The starting design is an 88-residue helical minibinder that rests its first and third helices against human secreted Ly-6/uPAR-related protein 1. All complexes described here are computed models, and the binding outcomes are predictions drawn from them, not measurements.

Target sequence: LKCYTCKEPMTSASCRTITRCKPEDTACMTTLVTVEAEYPFNQSPVVTRSCSSSCVATDPDSIGAAHLIFCCFRDLCNSEL

Starting binder sequence: NNNHLSMQEQLRRIVKKMRELVESYLRQGKAYSGKDAEKIIFFAKDALGKISRLENDAKYMSEEEILRLLYQTLDQEFQIIKLLKKIQ

The two are predicted to dock like this:
């Protein structure tokens, strides 16, 4: 499995390093990083991307408290939503 | 089980829940009067506009634009929740 990755939050356009995942990794993950406690709500959104063995997409019932996680299961699938 | 869902379907489910929450907040804000209630109503109506774009036009938008609307909507929901706690 290959995924787009970045460890540090950055713009989605910048978060594009290609990583060959470990054998146990089954998914590519994108996390929308939200900063609800801090001011600027008009700043550019930032994401992290990674390989994952345990990716669980955000449960809609819990979106009010956390970042949003998206999961996909094919090579390089996490380049876009 | 989310591993059967496309990312478009994951997005659709999030946006559906956002609409349900914001519509509920709008109804709650309308039960009050004053400056804070007016802000709740304004933020809720503005967020519903973004939600409608996400529902109807996401397939025509870039990822960056989708993420921006999601982020802005979440931030507006946070602001509404703070205001509701203040007046309730």
């Amino acid at each position: 499995l290959k995924c787009y990755t970045c460890k540090e939050p950055m713009t989605s356009a910048s978060c594009r390093t290609i990583t060959r995942c470990k054998p146990e990794d089954t998914a590519c993950m994108t996390t929308l990083v939200t900063v609800e406690a801090e001011y600027p709500f008009n700043q550019s959104p930032v994401v992290t991307r990674s390989c994952s063995s345990s990716c669980v997409a955000t449960d809609p019932d819990s979106i009010g408290a956390a970042h949003l996680i998206f999961c996909c299961f094919r090579d390089l699938c996490n380049s876009e939503l | 089980n989310n591993n059967h869902l496309s990312m478009q379907e994951q997005l659709r489910r999030i946006v559906k829940k956002m609409r349900e929450l914001v519509e509920s907040y709008l109804r709650q804000g309308k039960a009050y009067s004053g400056k804070d209630a007016e802000k709740i109503i304004f933020f809720a109506k503005d967020a519903l506009g973004k939600i409608s774009r996400l529902e109807n036009d996401a397939k025509y938008m870039s990822e960056e634009e989708i993420l921006r609307l999601l982020y802005q909507t979440l931030d507006q929901e946070f602001q509404i929740i703070k205001l509701l706690k203040k007046i309730q």

On helix 1, binder Met7, Gln10 and Ile14 cover a largely nonpolar surface that includes target Pro60, Ile63 and Phe70, while binder Lys17 pairs with target Asp61. On helix 3, binder Leu67, Leu70 and Leu74 lie across target Leu32, Pro45 and Leu68, and binder Glu63 pairs with target Arg49. Each new design makes one or more swaps in the incumbent, the best binder so far.

The first design combines Gln10Tyr with Tyr71Trp. The glutamine touches target Ala57 and Phe70 and hydrogen-bonds to the Cys71 backbone; the original tyrosine, on helix 3, touches target Thr34. Predicted affinity decreases sharply. Binder Tyr10 bonds instead to the backbone of target Thr58 and Ile69, Trp71 spreads over the target from Leu32 to Pro45, and the salt bridge to target Asp61 disappears. The larger rings may disturb how the helices sit, though neither can be blamed alone.

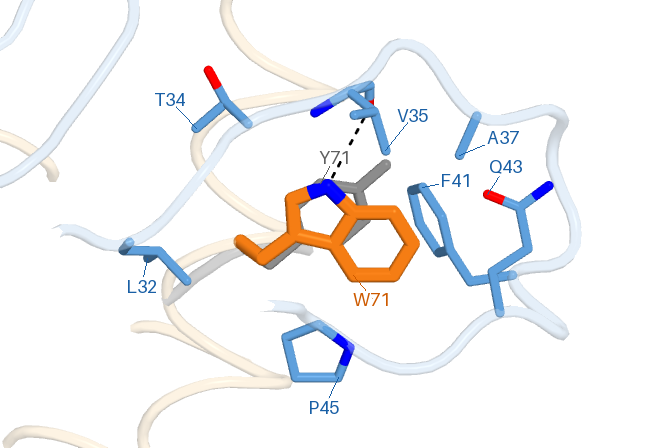
Tyr71Trp beside target Thr34, Val35, Phe41 and Pro45, with the old side chain gray, the new one orange and target residues blue. Dashes in these pictures mark polar contacts in a single prediction; a bond that most other predictions lack is treated as absent in the text.

Ile14Arg and Arg68Tyr come next. The isoleucine nestles among target Thr58, Pro60, Ile63 and Leu68, and binder Arg68 leans on target Pro45. The modelled interaction gets much weaker. Binder Arg14 finds hydrogen bonds to target Asp59 and Ser62 but keeps only Pro60 of the old partners, while binder Tyr68 bonds to the backbone of target Phe41. Placing a charge on a nonpolar patch is a plausible cost, as is losing the bridge to target Asp61 again.

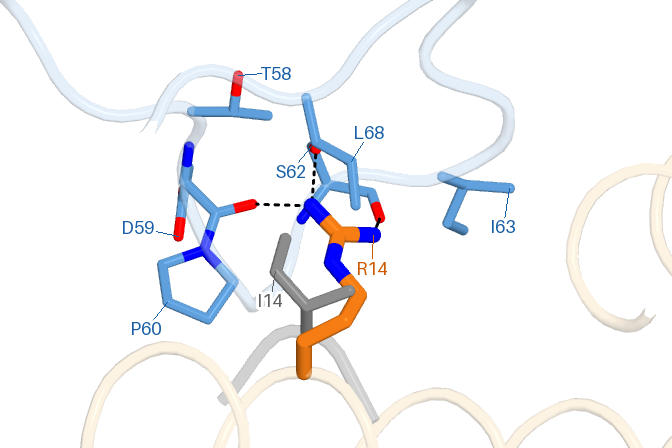
Ile14Arg among target Thr58, Asp59, Pro60, Ser62, Ile63 and Leu68.

Tyr71Phe, made alone, removes the hydroxyl from the ring beside target Thr34. Predicted affinity decreases, and the starting design remains the incumbent. The phenylalanine still touches target Thr34 and adds Gln43, so the contacts do not explain the loss.

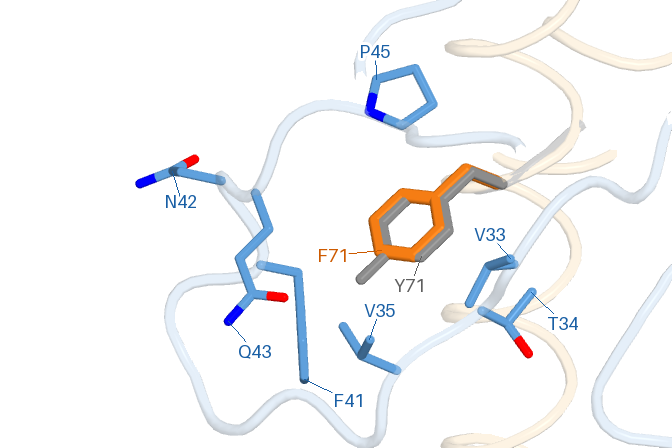
Tyr71Phe with target Thr34, Val35, Phe41 and Gln43.

Three swaps on helix 3 follow: Asp75Gln, Glu77Arg and Phe78Arg. The aspartate lies against target Phe41, and the other two have no lasting partner. The modelled interaction gets stronger, and all three are carried forward. Binder Gln75 bonds to the backbone of target Val35 and Ala37, and Arg77 to that of target Ile63. Binder Arg78 forms a salt bridge with target Glu36 and bonds to the Ala65 backbone. Together they probably help by replacing acidic and nonpolar groups with hydrogen-bond donors, which suit loops offering acids and free carbonyls.

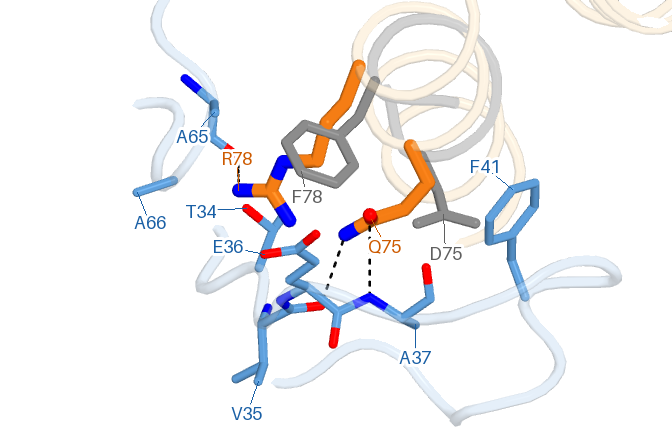
Asp75Gln and Phe78Arg with target Val35, Glu36, Ala37, Phe41 and Ala65.

The new incumbent receives His4Met, Gln10Met and Phe42Met. The histidine, in the binder's opening loop, touches target Phe73; the glutamine holds the backbone of target Cys71; and the phenylalanine, on helix 2, meets target Tyr39. The result is a large decrease in predicted affinity. Binder Met10 lies against target Ala57, Thr58, Ile69 and Phe70 without the hydrogen bond, Met4 only grazes the target, and Met42 has no regular contact. Any of these losses may contribute, along with the broken bridge to target Asp61.

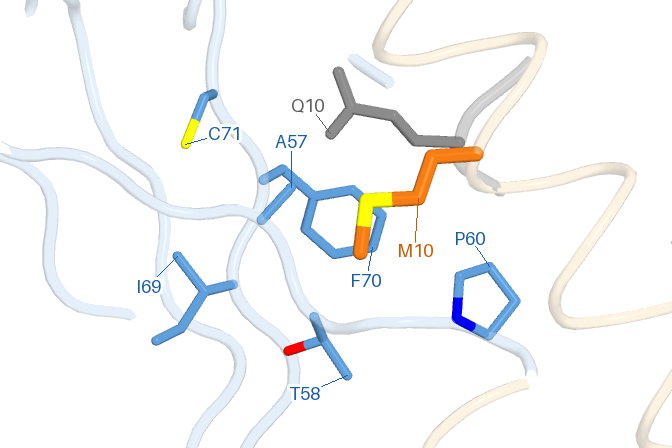
Gln10Met with target Ala57, Thr58, Ile69, Phe70 and Cys71.

Another design brings together Phe42Lys, Phe43Tyr and Arg68Gln. Both phenylalanines touch target Tyr39, the second also reaching Phe41, and the arginine rests on target Pro45. Predicted affinity is essentially unchanged, so the incumbent stays. The two helix 2 residues let go of the target, while binder Gln68 remains on target Pro45. The aromatic contacts seem dispensable, unless gains such as a bridge from binder Glu63 to target Arg16 offset their loss.

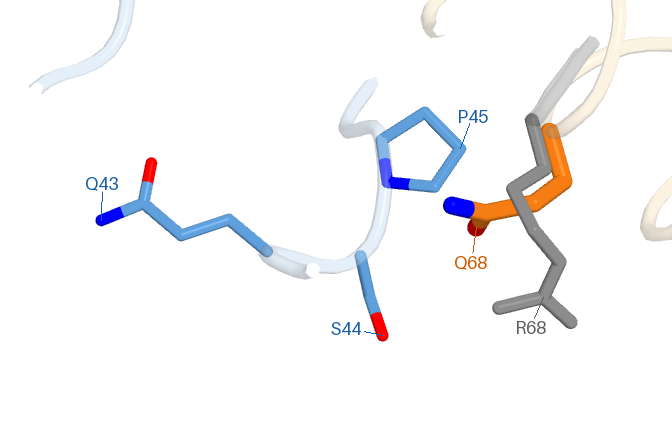
Arg68Gln beside target Gln43, Ser44 and Pro45.

Arg68Gln is then tried with Met7Asn and Arg13Lys. The methionine fits against target Phe70, Cys71, Cys72 and Leu81; binder Arg13 brushes target Pro60, and Arg68 touches target Pro45. Here the modelled interaction gets weaker. Binder Asn7 bonds to the backbone of target Leu81 but covers less of the patch, Lys13 sits much as the arginine does, and Gln68 bonds to the backbone of target Phe41 and Gln43. The likeliest cost is the methionine's nonpolar packing, though that swap is not isolated.

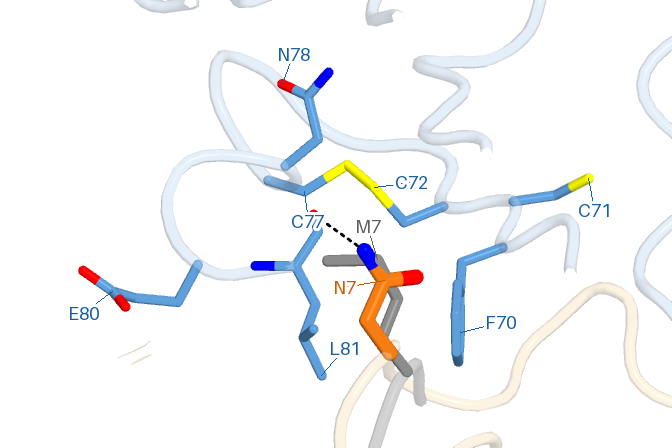
Met7Asn with target Phe70, Cys71, Cys72 and Leu81.

Arg78Asn and Gln79Lys alter neighbours on helix 3, where the arginine engages target Glu36 and Ala65 and the glutamine touches target Phe41. Predicted affinity increases slightly, making this the incumbent. Binder Asn78 keeps the backbone bond to target Ala65. Binder Lys79 bridges to target Glu36 and Glu38, bonds to the Ala37 backbone and lies along Phe41. The positive charge may be better placed here, within reach of both acids.

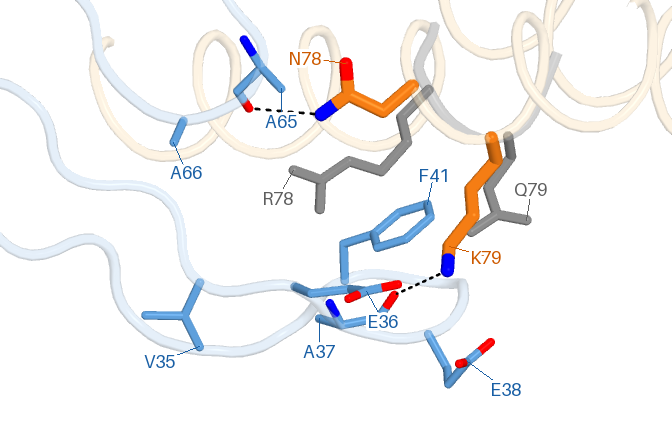
Arg78Asn and Gln79Lys with target Glu36, Ala37, Glu38, Phe41 and Ala65.

Ala31Lys, at a helix 1 site away from the target, is paired with Arg68Gln, at the contact with target Pro45. The modelled interaction holds level, and neither swap is kept. The new lysine finds no partner, and the glutamine bonds to the backbone of target Phe41 and Gln43. Binder Lys79 loses its bridge to target Glu36, so small gains and losses may cancel.

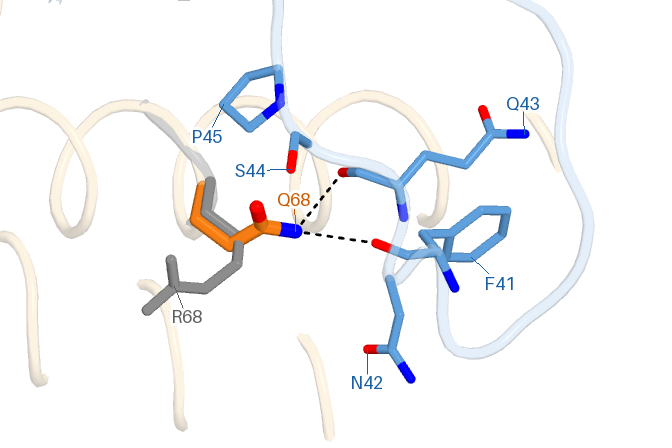
Arg68Gln along the target loop from Phe41 to Pro45.

In the next design, Arg68Gln accompanies Gln76Phe and Asn78Lys. The outgoing residues touch target Pro45, Phe41 and Ala65, respectively. Predicted affinity hardly moves, leaving the incumbent in place. Binder Gln68 repeats its backbone bonds, Phe76 meets target Tyr39 and Phe41, and Lys78 adds a bond to target Thr34. These additions may be balanced by losses elsewhere, including the contact of binder Met7 with target Leu81.

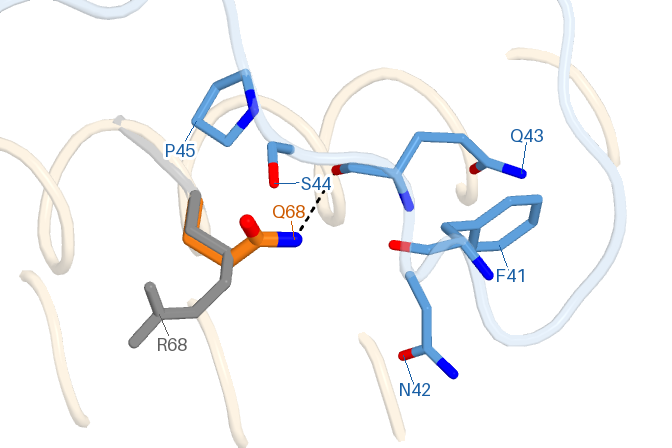
Arg68Gln with target Phe41, Gln43 and Pro45.

Leu11Phe enlarges a helix 1 residue that only skims target Phe70. The modelled interaction gets slightly weaker, and the leucine is retained. The ring brushes target Phe70 and Leu81 without settling on either, so the extra bulk appears to bring little useful packing.

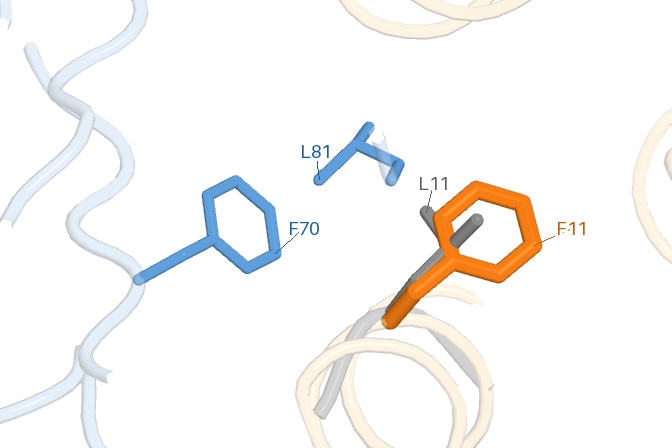
Leu11Phe near target Phe70 and Leu81.

Leu67Val, Gln75Met and Asn78Phe all fall on helix 3. The leucine spans target Leu32, Pro45, Val47 and Leu81, while the two amides hold the target backbone at Val35, Ala37 and Ala65. Predicted affinity decreases greatly. The shorter valine reaches only target Pro45, and the methionine and phenylalanine touch the loops without hydrogen-bonding to them. Thinner packing and lost backbone bonds are both likely costs, and their shares cannot be separated.

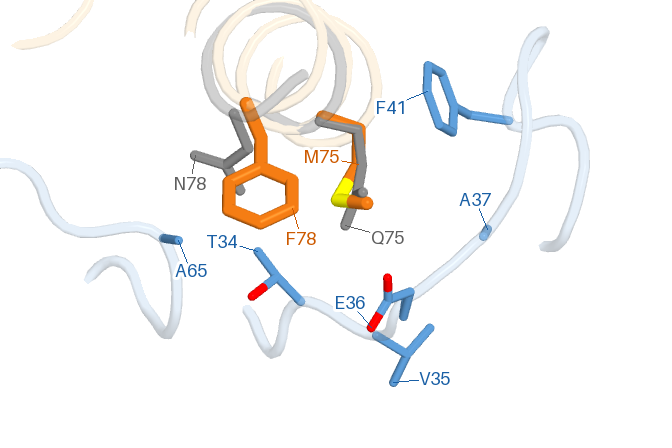
Gln75Met and Asn78Phe with target Val35, Glu36, Ala37, Phe41 and Ala65.

Gln8Asn, Ile14Met and Gln75Trp involve both main helices. Binder Gln8 has no regular partner, Ile14 occupies the patch around target Pro60 and Ile63, and Gln75 bonds to target Val35 and Ala37. A much weaker modelled interaction results. The asparagine grazes target Leu81, the methionine trades target Ile63 for Phe70, and the tryptophan gains target Tyr39 but gives up the Val35 bond. Binder Gln10 and Lys17 also change contacts, suggesting that helix 1 is seated differently.

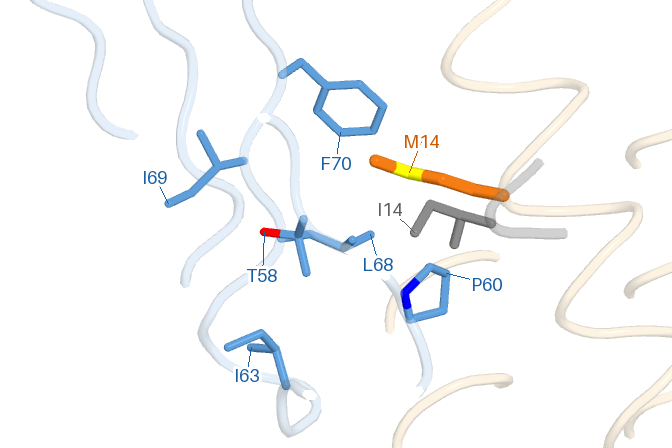
Ile14Met among target Thr58, Pro60, Ile63, Leu68 and Phe70.

Arg68Trp and Lys79Leu remove two positive charges, one beside target Pro45 and the other paired with target Glu36 and Glu38. Predicted affinity stays about the same, and the incumbent stands. The tryptophan rests on target Pro45 and the leucine on target Phe41, with the lysine's bridges gone. Exposed salt bridges compete with water, so these may be worth little more than the packing that replaces them.

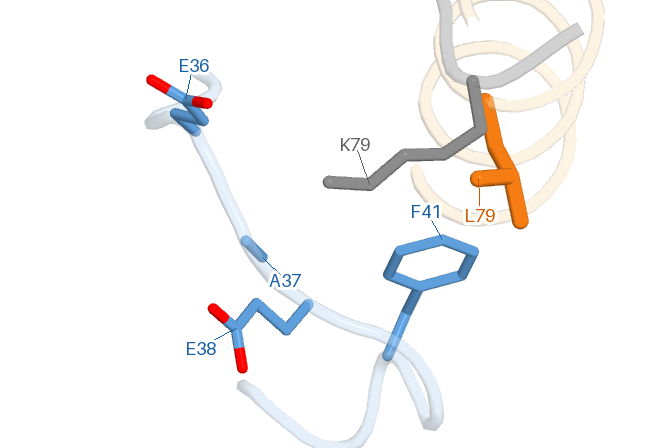
Lys79Leu with target Glu36, Ala37, Glu38 and Phe41.

Lys79Leu is also combined with Tyr71His. In the incumbent, the lysine holds the same two acids, and the tyrosine touches target Thr34, Phe41 and Pro45 and bonds to the Val35 backbone. There is no appreciable change in the modelled interaction, and the pair is set aside. The histidine touches target Thr34, Val35 and Pro45 without that bond, and the leucine just reaches target Phe41. Neither the tyrosine's bond nor the lysine's bridges appear essential.

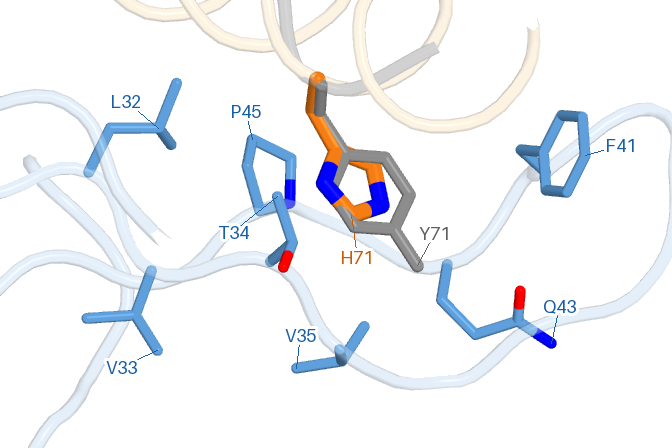
Tyr71His with target Thr34, Val35, Phe41 and Pro45.

Tyr71Thr, on its own, puts a small, branched side chain in place of the ring that meets target Thr34, Val35, Phe41 and Pro45. Predicted affinity increases, and the swap is adopted. The threonine makes only glancing contact with target Leu32, Thr34 and Pro45, and binder Leu67 loses target Val47, so the contacts do not account for the gain. A smaller residue may let the target loop settle more easily against helix 3, although size alone cannot explain why phenylalanine fares worse than tyrosine.

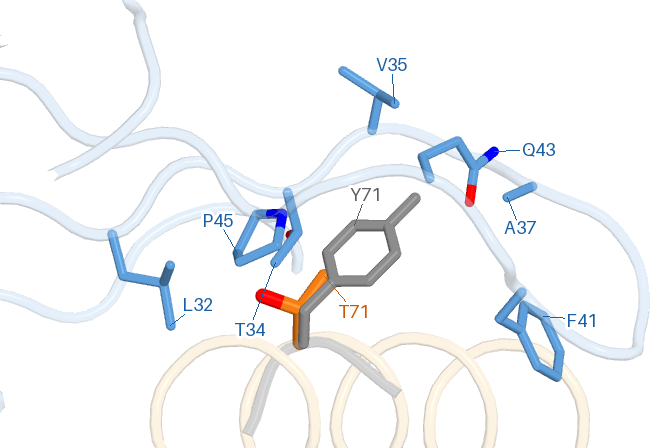
Tyr71Thr with target Leu32, Thr34, Val35, Phe41 and Pro45.

This design is the best overall. It carries Tyr71Thr, Asp75Gln, Glu77Arg, Phe78Asn and Gln79Lys, its interface is modelled with confidence, and its predicted affinity is far above that of the start.

Final binder sequence: NNNHLSMQEQLRRIVKKMRELVESYLRQGKAYSGKDAEKIIFFAKDALGKISRLENDAKYMSEEEILRLLTQTLQQRNKIIKLLKKIQ

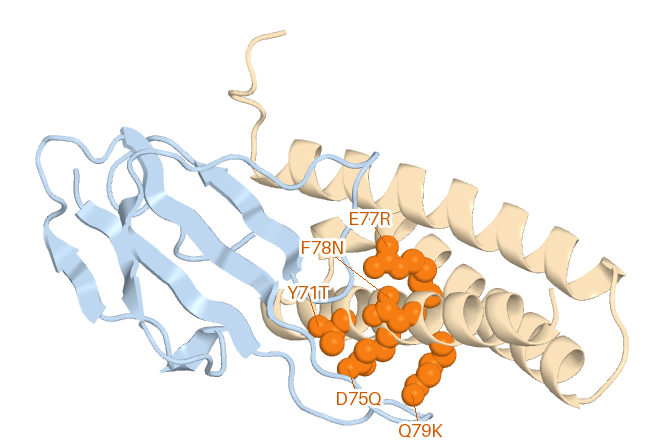
The final complex, with the target pale blue, the binder pale orange and side chains that differ from the start as orange spheres.

Against this target, the predictions favor a fitted nonpolar core bordered by hydrogen-bond donors. On helix 1, that means binder Met7 on target Phe70 and Leu81, Ile14 on target Pro60 and Ile63, Gln10 bonded to the backbone of target Cys71, and Lys17 paired with target Asp61. On helix 3, leucines at 67, 70 and 74 cover target Leu32, Pro45 and Leu68. Farther along, amides at binder positions 75 and 78 and an arginine at 77 suit the backbone of the target's loops. A lysine at binder position 79 complements target Glu36 and Glu38 but appears replaceable, as does binder Arg68. At binder position 71, a small threonine is preferred to tyrosine.

The predictions disfavor designs that put polar residues at binder positions 7 or 14, shorten Leu67, or exchange the glutamines at 10 and 75 for methionine or aromatic rings, although each of these warnings comes from swaps made in combination. Bulk that merely touches more of the target brings no dependable gain in predicted affinity.